# Fitting a minibinder to an RNase III domain-containing protein

How does a small protein grip a surface that mixes greasy side chains, exposed backbone and flexible charged groups? Nonpolar patches need a matching shape, while backbone groups need hydrogen-bond partners at the right distance and angle. That is the problem a 63-residue minibinder faces on this target, an RNase III domain-containing protein from Polyporaceae. Nothing here has been made or tested: structures and binding effects alike are computed.

Target sequence: MATELPPAPPIPGEAMLEIFVHRSLRNTGNALNPDSAYGNGERLVALGSKVLEAVYAHVLFRKKPPMSAAALSIEQEKLPEHVARWVGEYQWMEKIRHSQDVDLYTPEETRYIMDAYVGAVFVAGGYLTLYNWIESMVQALPADPEPVLHDED

Starting binder: MSLRDRVKGVTEEQYEEFLSFLNGVSEMTDEQFVDNLEAFLKMNKLPKKLLKKKKKGKKGKKK

Co-folded model of the target and the binder:
């Protein structure tokens, strides 16, 4: 049984604009502000993709009973599926401003927004803030493995 | 001064839309809230679709 997702940590308005305004609407593409700690969405993704992977692995590492290295590797491969679930439950794609011709509902766009948001949370609040949020999202995942799927296949 | 008073140039509809946009986000300080509201208002001014003129300047000569 799944539990409700935790509230997401707030991010600065500067990051909110980079995340929830799709590049299809921006006049200058990926313009950088050299004085910004956040920069543009691509910079947030570059950072966020790495720290999301690391924090998720850290959360798994601390689970009881401890998983073997092989089990950890298997669970880490599920992250894209979890990201799609989390983005959907937060309804983030519905909040994005975009041009009419953009195909938003792809795994790539879904991962982009999670990575960028994670990057912004990390810059604004640090590792512990990010860790607690990711851990809570993982704890909210359904505990039910796919028992019905293994029956016939 | 209340947060609502600090942003009195915002209509009640815009304010309620912003609160709805923040659904699922944890508690903010007053400074974070104002910062996010300013960003939200900028987002709200963007066109919902990018309208391209078929030909630039050609339609300016209609009768």
């Amino acid at each position: 049984m799944a539990t409700e997702l935790p509230p997401a940590p707030p991010i600065p308005g500067e990051a909110m604009l980079e995340i929830f305004v799709h590049r299809s609407l921006r006049n200058t593409g990926n313009a950088l502000n050299p004085d910004s700690a956040y920069g543009n969405g691509e910079r947030l993704v570059a950072l966020g993709s790495k720290v999301l992977e690391a924090v998720y692995a850290h959360v798994l590492f601390r689970k009881k009973p401890p998983m073997s290295a092989a089990a950890l590797s298997i669970e880490q491969e599920k992250l894209p599926e979890h990201v799609a679930r989390w983005v959907g439950e937060y309804q983030w794609m519905e909040k994005i401003r975009h041009s009419q011709d953009v195909d938003l509902y792809t795994p790539e766009e879904t991962r982009y927004i999670m990575d960028a948001y994670v990057g912004a949370v990390f810059v604004a609040g640090g590792y512990l803030t990010l860790y607690n949020w990711i851990e809570s999202m993982v704890q909210a995942l359904p505990a039910d493995p796919e028992p019905v799927l293994h029956d016939e296949d | 001064m209340s947060l609502r008073d600090r942003v009195k140039g915002v209509t009640e509809e815009q304010y309620e839309e912003f609160l709805s946009f923040l659904n699922g986000v944890s508690e903010m300080t007053d400074e974070q809230f104002v910062d996010n509201l300013e960003a939200f208002l900028k987002m709200n001014k963007l066109p919902k679709k990018l309208l391209k003129k078929k030909k630039k300047g050609k339609k300016g000569k209609k009768k």

Each candidate carries mutations in the template, the best binder so far, and is compared with it. The starting binder is the first template.

## The central loop and its flanking helices

Following N36H, in the binder's second helix, how does binding compare with the template?

Prediction: It is weaker. Like the asparagine, H36 hydrogen-bonds to the backbone of target I11, and it adds packing against target P10 and M16. The extra contact brings no benefit, perhaps because a rigid ring suits this polar site less well than a small amide.

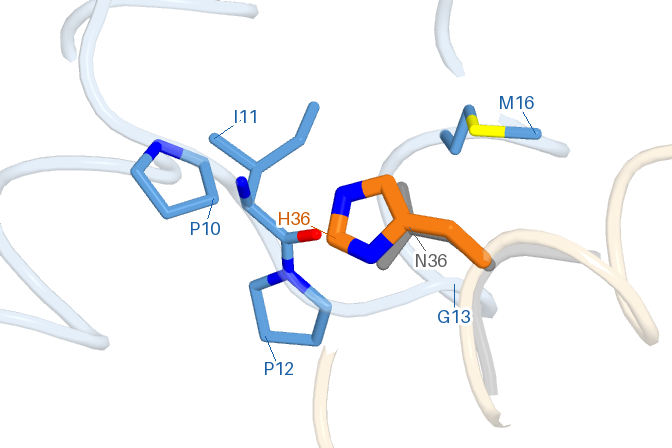
N36H beside target P10, I11 and M16, with the old side chain gray, the new one orange and target residues blue. Here and below, any dashes link polar atoms that lie close in one sampled model; a bond that most other predictions lack is treated as absent in the text.

Would you keep or drop F21W/M28Y, which changes the first helix and the loop after it?

Prediction: Drop it; binding suffers greatly. W21 still lies against target M16, F20 and K95, and Y28 against target P10. However, binder N23 loses its hydrogen bond to target K95, the S26 side chain loses its bond to target A8, and M43 shifts from target R97 to V21. The added bulk may displace these neighbors, though neither mutation can be blamed alone.

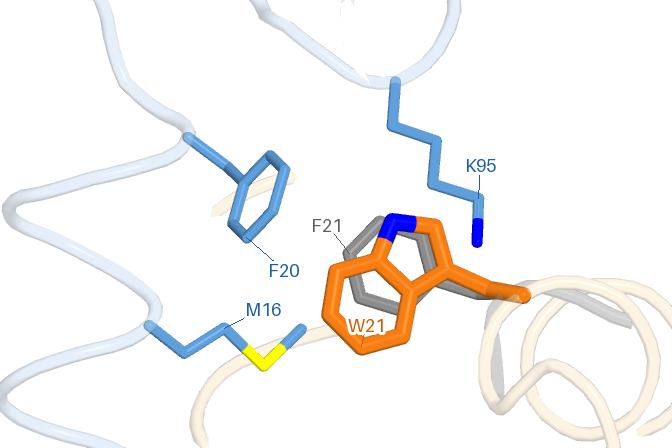
F21W with target M16, F20 and K95.

What does S26Y/D35L, in the loop and second helix, do to affinity?

Prediction: It reduces it sharply, and no reliable bound structure emerges. In the template, the side chains of S26 and D35 hydrogen-bond to the backbone of target A8 and G13, respectively. Leucine cannot make such a bond, and tyrosine carries its hydroxyl much farther out than serine, so both attachments are probably compromised.

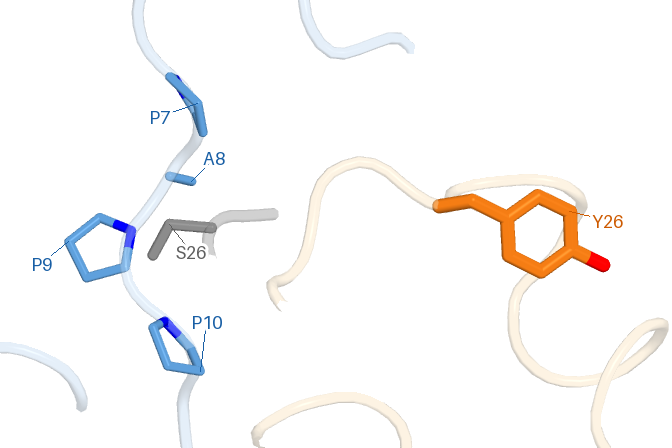
S26Y laid onto the template's pose, near target P7, A8, P9 and P10.

Is S26P/F40Y, again in the loop and second helix, harmful or helpful to the complex?

Prediction: Very harmful, leaving the binder's placement uncertain. Proline has neither the hydroxyl nor the backbone NH that serine can offer target A8. Binder F40 only grazes target M16 and R97, and the effect of its added hydroxyl cannot be separated from that of the proline.

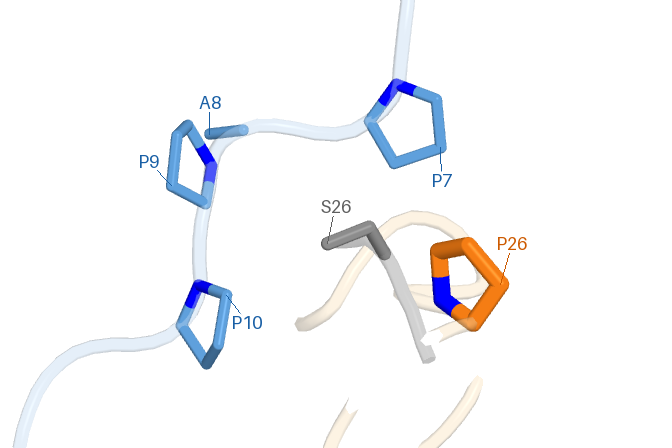
S26P beside target P7, A8, P9 and P10.

## The second helix

Does F40E/K49R leave the binder binding better or worse than the template?

Prediction: Far worse, with no trustworthy pose. K49 rests against target Q100 in the template, and arginine preserves its charge. Replacing the F40 ring with a carboxylate is the more drastic chemistry, but the pair does not isolate it.

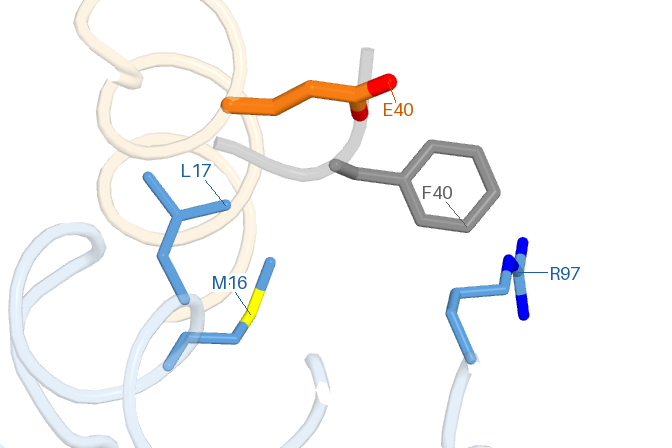
F40E laid onto the template's pose, near target M16, L17 and R97.

With F40D alone, how does binding compare?

Prediction: It is much weaker, and again the complex is unresolved. Since F40 hardly meets the target, lost contacts explain little. The ring may instead support the binder's own fold, a job a short, charged side chain would do poorly.

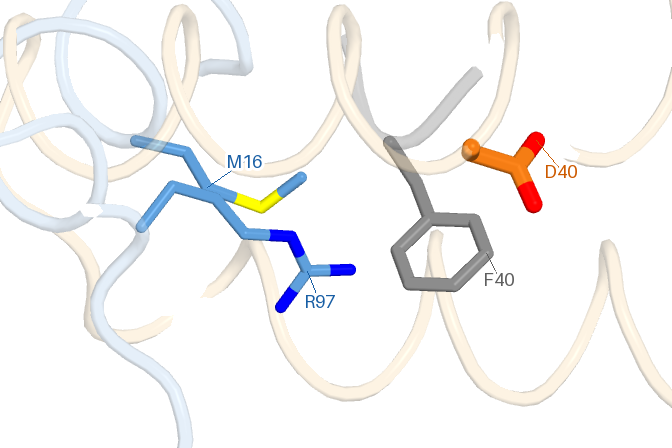
F40D superimposed on the template's pose, near target M16 and R97.

Is A39G one to keep or to drop?

Prediction: Drop it; binding declines. The alanine methyl fits against target G13 and L17, whereas glycine merely brushes them and target M16. Binder M43 gains contact with target V21, but that apparently cannot offset the lost methyl and glycine's tendency to loosen a helix.

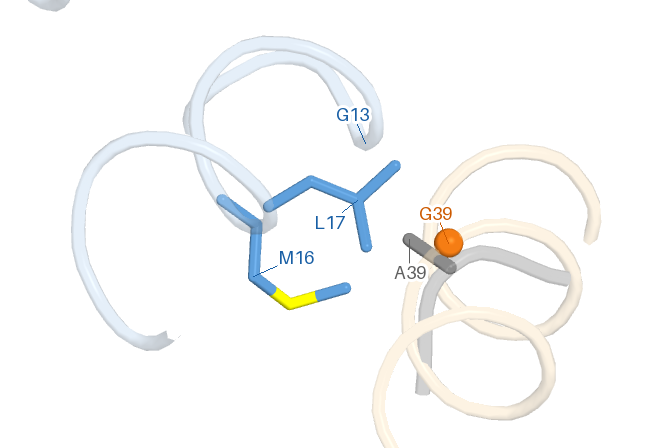
A39G facing target G13, M16 and L17.

## The hydrophobic contacts along the binder

What happens to affinity with F21I, in the first helix?

Prediction: It falls steeply, and the binder has no dependable placement. The F21 ring normally lies against target M16, F20 and K95, while its backbone hydrogen-bonds to that lysine. Isoleucine is nonpolar too, but shorter and branched, which suggests that shape matters here as well as greasiness.

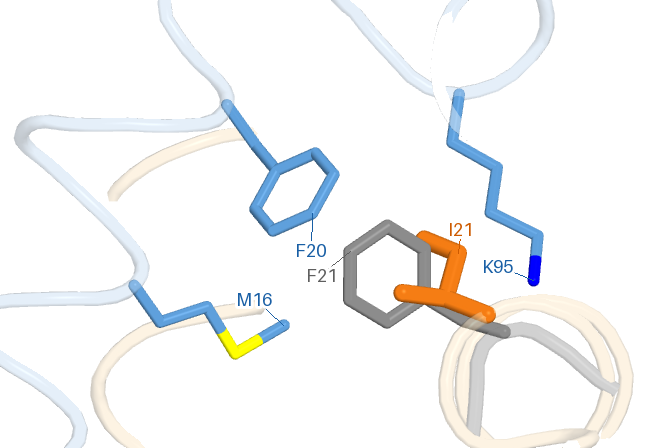
F21I with target M16, F20 and K95.

Does V25Y/L46M, in the loop and second helix, harm or help the complex?

Prediction: It harms it. V25 sits against target P10, but tyrosine gives up that contact and reaches target Y117 instead. M46 keeps the leucine's contact with target V21, while binder M43 trades target R97 for V21. Leaving the proline may be the cost, although both mutations could contribute.

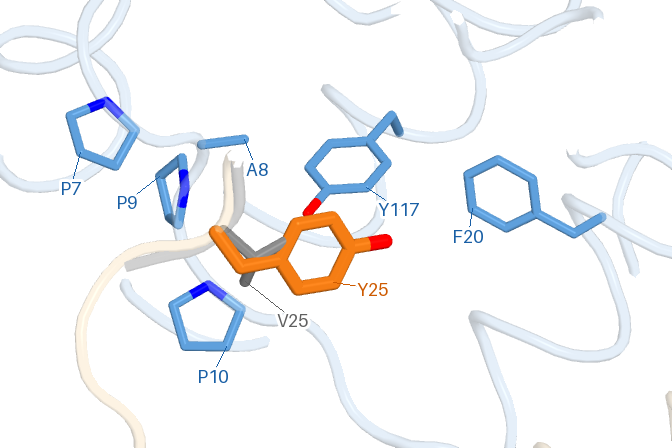
V25Y among target P7, P10, F20 and Y117.

Is binding better or worse with F40I/L50D, both in the second helix?

Prediction: Much worse, without a convincing bound arrangement. Aspartate puts a charge where binder L50 meets target L25, and isoleucine removes the ring at position 40. Either could disrupt nonpolar packing.

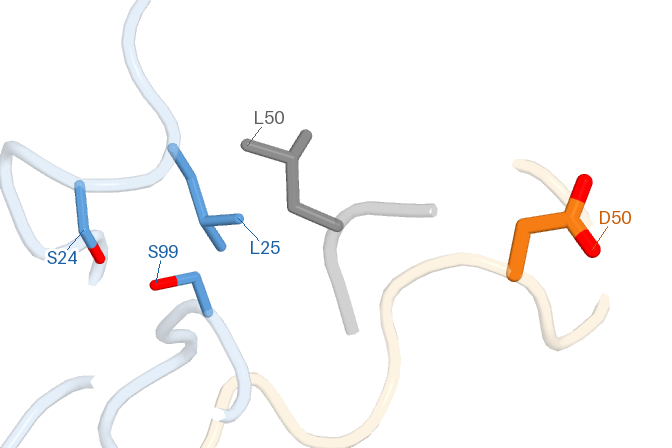
L50D laid onto the template's pose, near target S24, L25 and S99.

Following F21Y/V25E, in the first helix and loop, how does the binder compare?

Prediction: It binds far more weakly. Y21 keeps target M16 and K95 but loses F20, and E25 leaves target P10, only skimming P7. Binder G24 and S26 lose their backbone pairing with target A8, and N23 its bond to target K95. Adding polarity at these nonpolar contacts seems to pull the loop out of position.

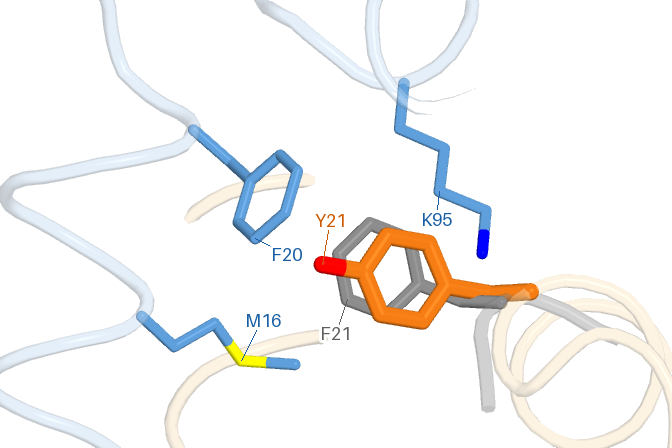
F21Y with target M16, F20 and K95.

Would you keep or drop L50Y, in the second helix?

Prediction: Keep it; binding improves, and this candidate becomes the template. The leucine touches target L25, yet the tyrosine makes no consistent contact with the target, so the contacts do not explain the gain.

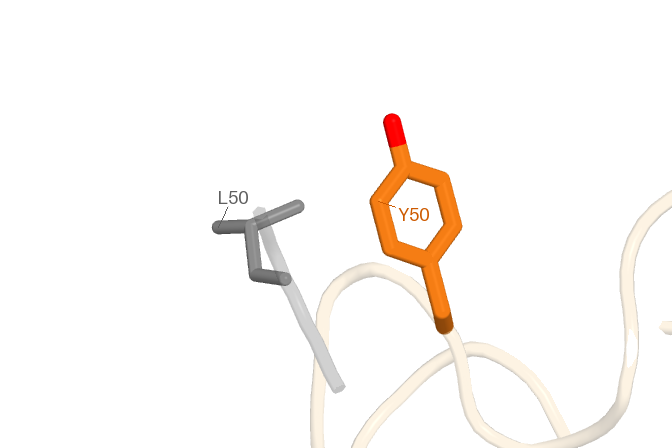
L50Y, with the old binder laid onto the new pose and no target residue near enough to draw.

## Around the target's proline-rich loop

What does N36D, in the second helix, do to affinity?

Prediction: It reduces it greatly, leaving no credible pose. In this template, N36 hydrogen-bonds to the backbone of target I11 and rests against target M16. Aspartate is nearly the same size but cannot donate a hydrogen bond. Histidine can, which may explain its milder penalty.

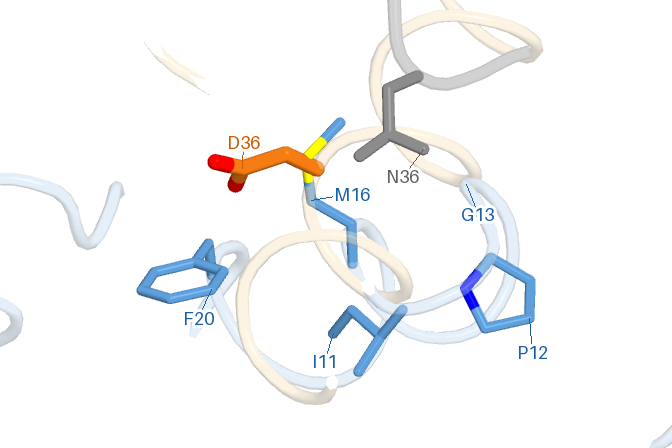
N36D laid onto the template's pose, near target I11, G13 and M16.

Is M28F, in the binder's loop, harmful or helpful?

Prediction: Very harmful. Phenylalanine still contacts target P10, but the side chain of binder S26 loses its bond to target A8, and N36 loses contact with target M16. The same S26 bond disappears in the candidate containing M28Y, suggesting that a stiff ring disturbs a loop that flexible methionine accommodates.

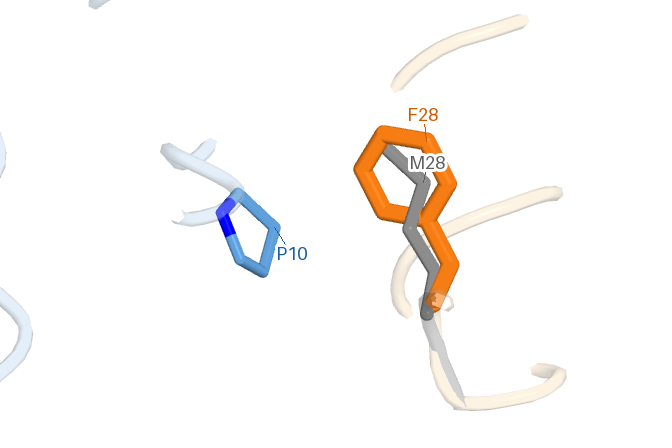
M28F beside target P10.

Does S26T, in the same loop, leave binding better or worse?

Prediction: Far worse. Threonine keeps the serine's packing against target P7 and its backbone pairing with target A8, but the side-chain bond to A8 disappears. The extra methyl probably keeps the hydroxyl from pointing the right way.

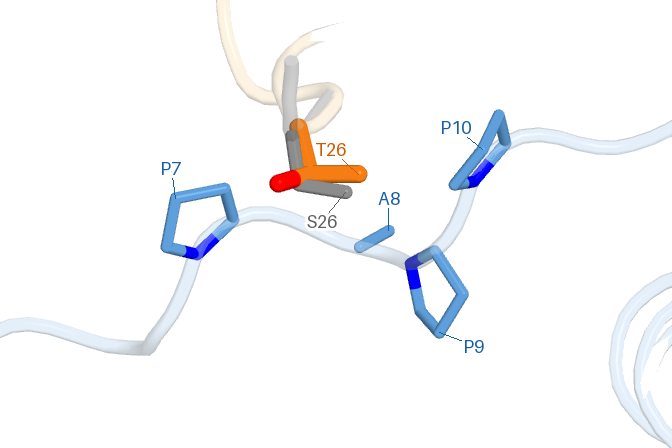
S26T beside target P7, A8, P9 and P10.

## Around target R97

With F40N/N44S, both in the second helix, how does binding compare with the template?

Prediction: It is much weaker, and the bound position is uncertain. Serine may be too short to preserve the hydrogen bond from binder N44 to target R97. This candidate also replaces F40, as other poorly binding ones do, so the serine's share is unknown.

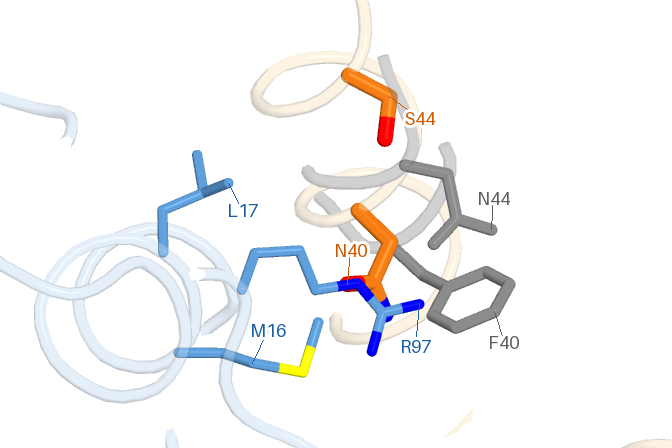
F40N/N44S laid onto the template's pose, near target M16, L17 and R97.

Would you keep or drop L46I/P47K, farther along that helix?

Prediction: Keep it; binding improves, and both mutations enter the template. I46 retains the leucine's contact with target V21 and adds target L32. Where proline scarcely reaches target R97, lysine lies against both R97 and L25, probably using its long hydrocarbon stem. Binder Y50 now meets target L25 too. This broader packing plausibly explains the gain, though the credit belongs to the pair.

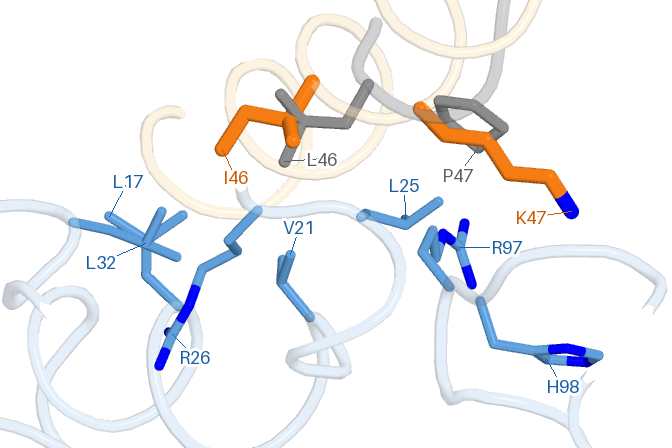
L46I/P47K among target V21, L25, L32 and R97.

## What this target wants

The best design carries L46I/P47K/L50Y. It has a confidently modelled interface and is predicted to bind far better than the starting binder.

Final binder: MSLRDRVKGVTEEQYEEFLSFLNGVSEMTDEQFVDNLEAFLKMNKIKKKYLKKKKKGKKGKKK

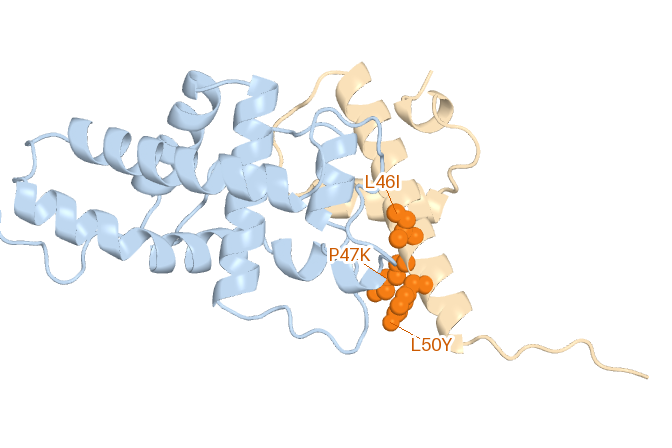
The final complex, with the target pale blue, the binder pale orange and side chains that differ from the start as orange spheres.

Along the target's proline-rich loop, the predictions favor a close fit with small polar side chains. Binder G24 and S26 pair with the backbone of target A8, and the side chains of S26, D35 and N36 bond to the backbone of target A8, G13 and I11, respectively. Compact V25 and flexible M28 cover target P10.

Across the target's helical face, they favor phenylalanine at binder position 21, alanine at 39, and the retained M43, which spans target M16, L17, F20, V21 and R97. The binder's F21 and N23 backbones hold target K95, and N44 holds target R97. The predicted gains come farther along the second helix, where nonpolar I46, long K47 and aromatic Y50 together cover target V21, L25, L32, R97 and S99.

The predictions argue against bulkier loop residues, a charge at binder position 36, glycine at 39, and replacing F21 or F40, however little F40 touches the target. Even similar-looking swaps such as S26T and N36D carry a large predicted cost.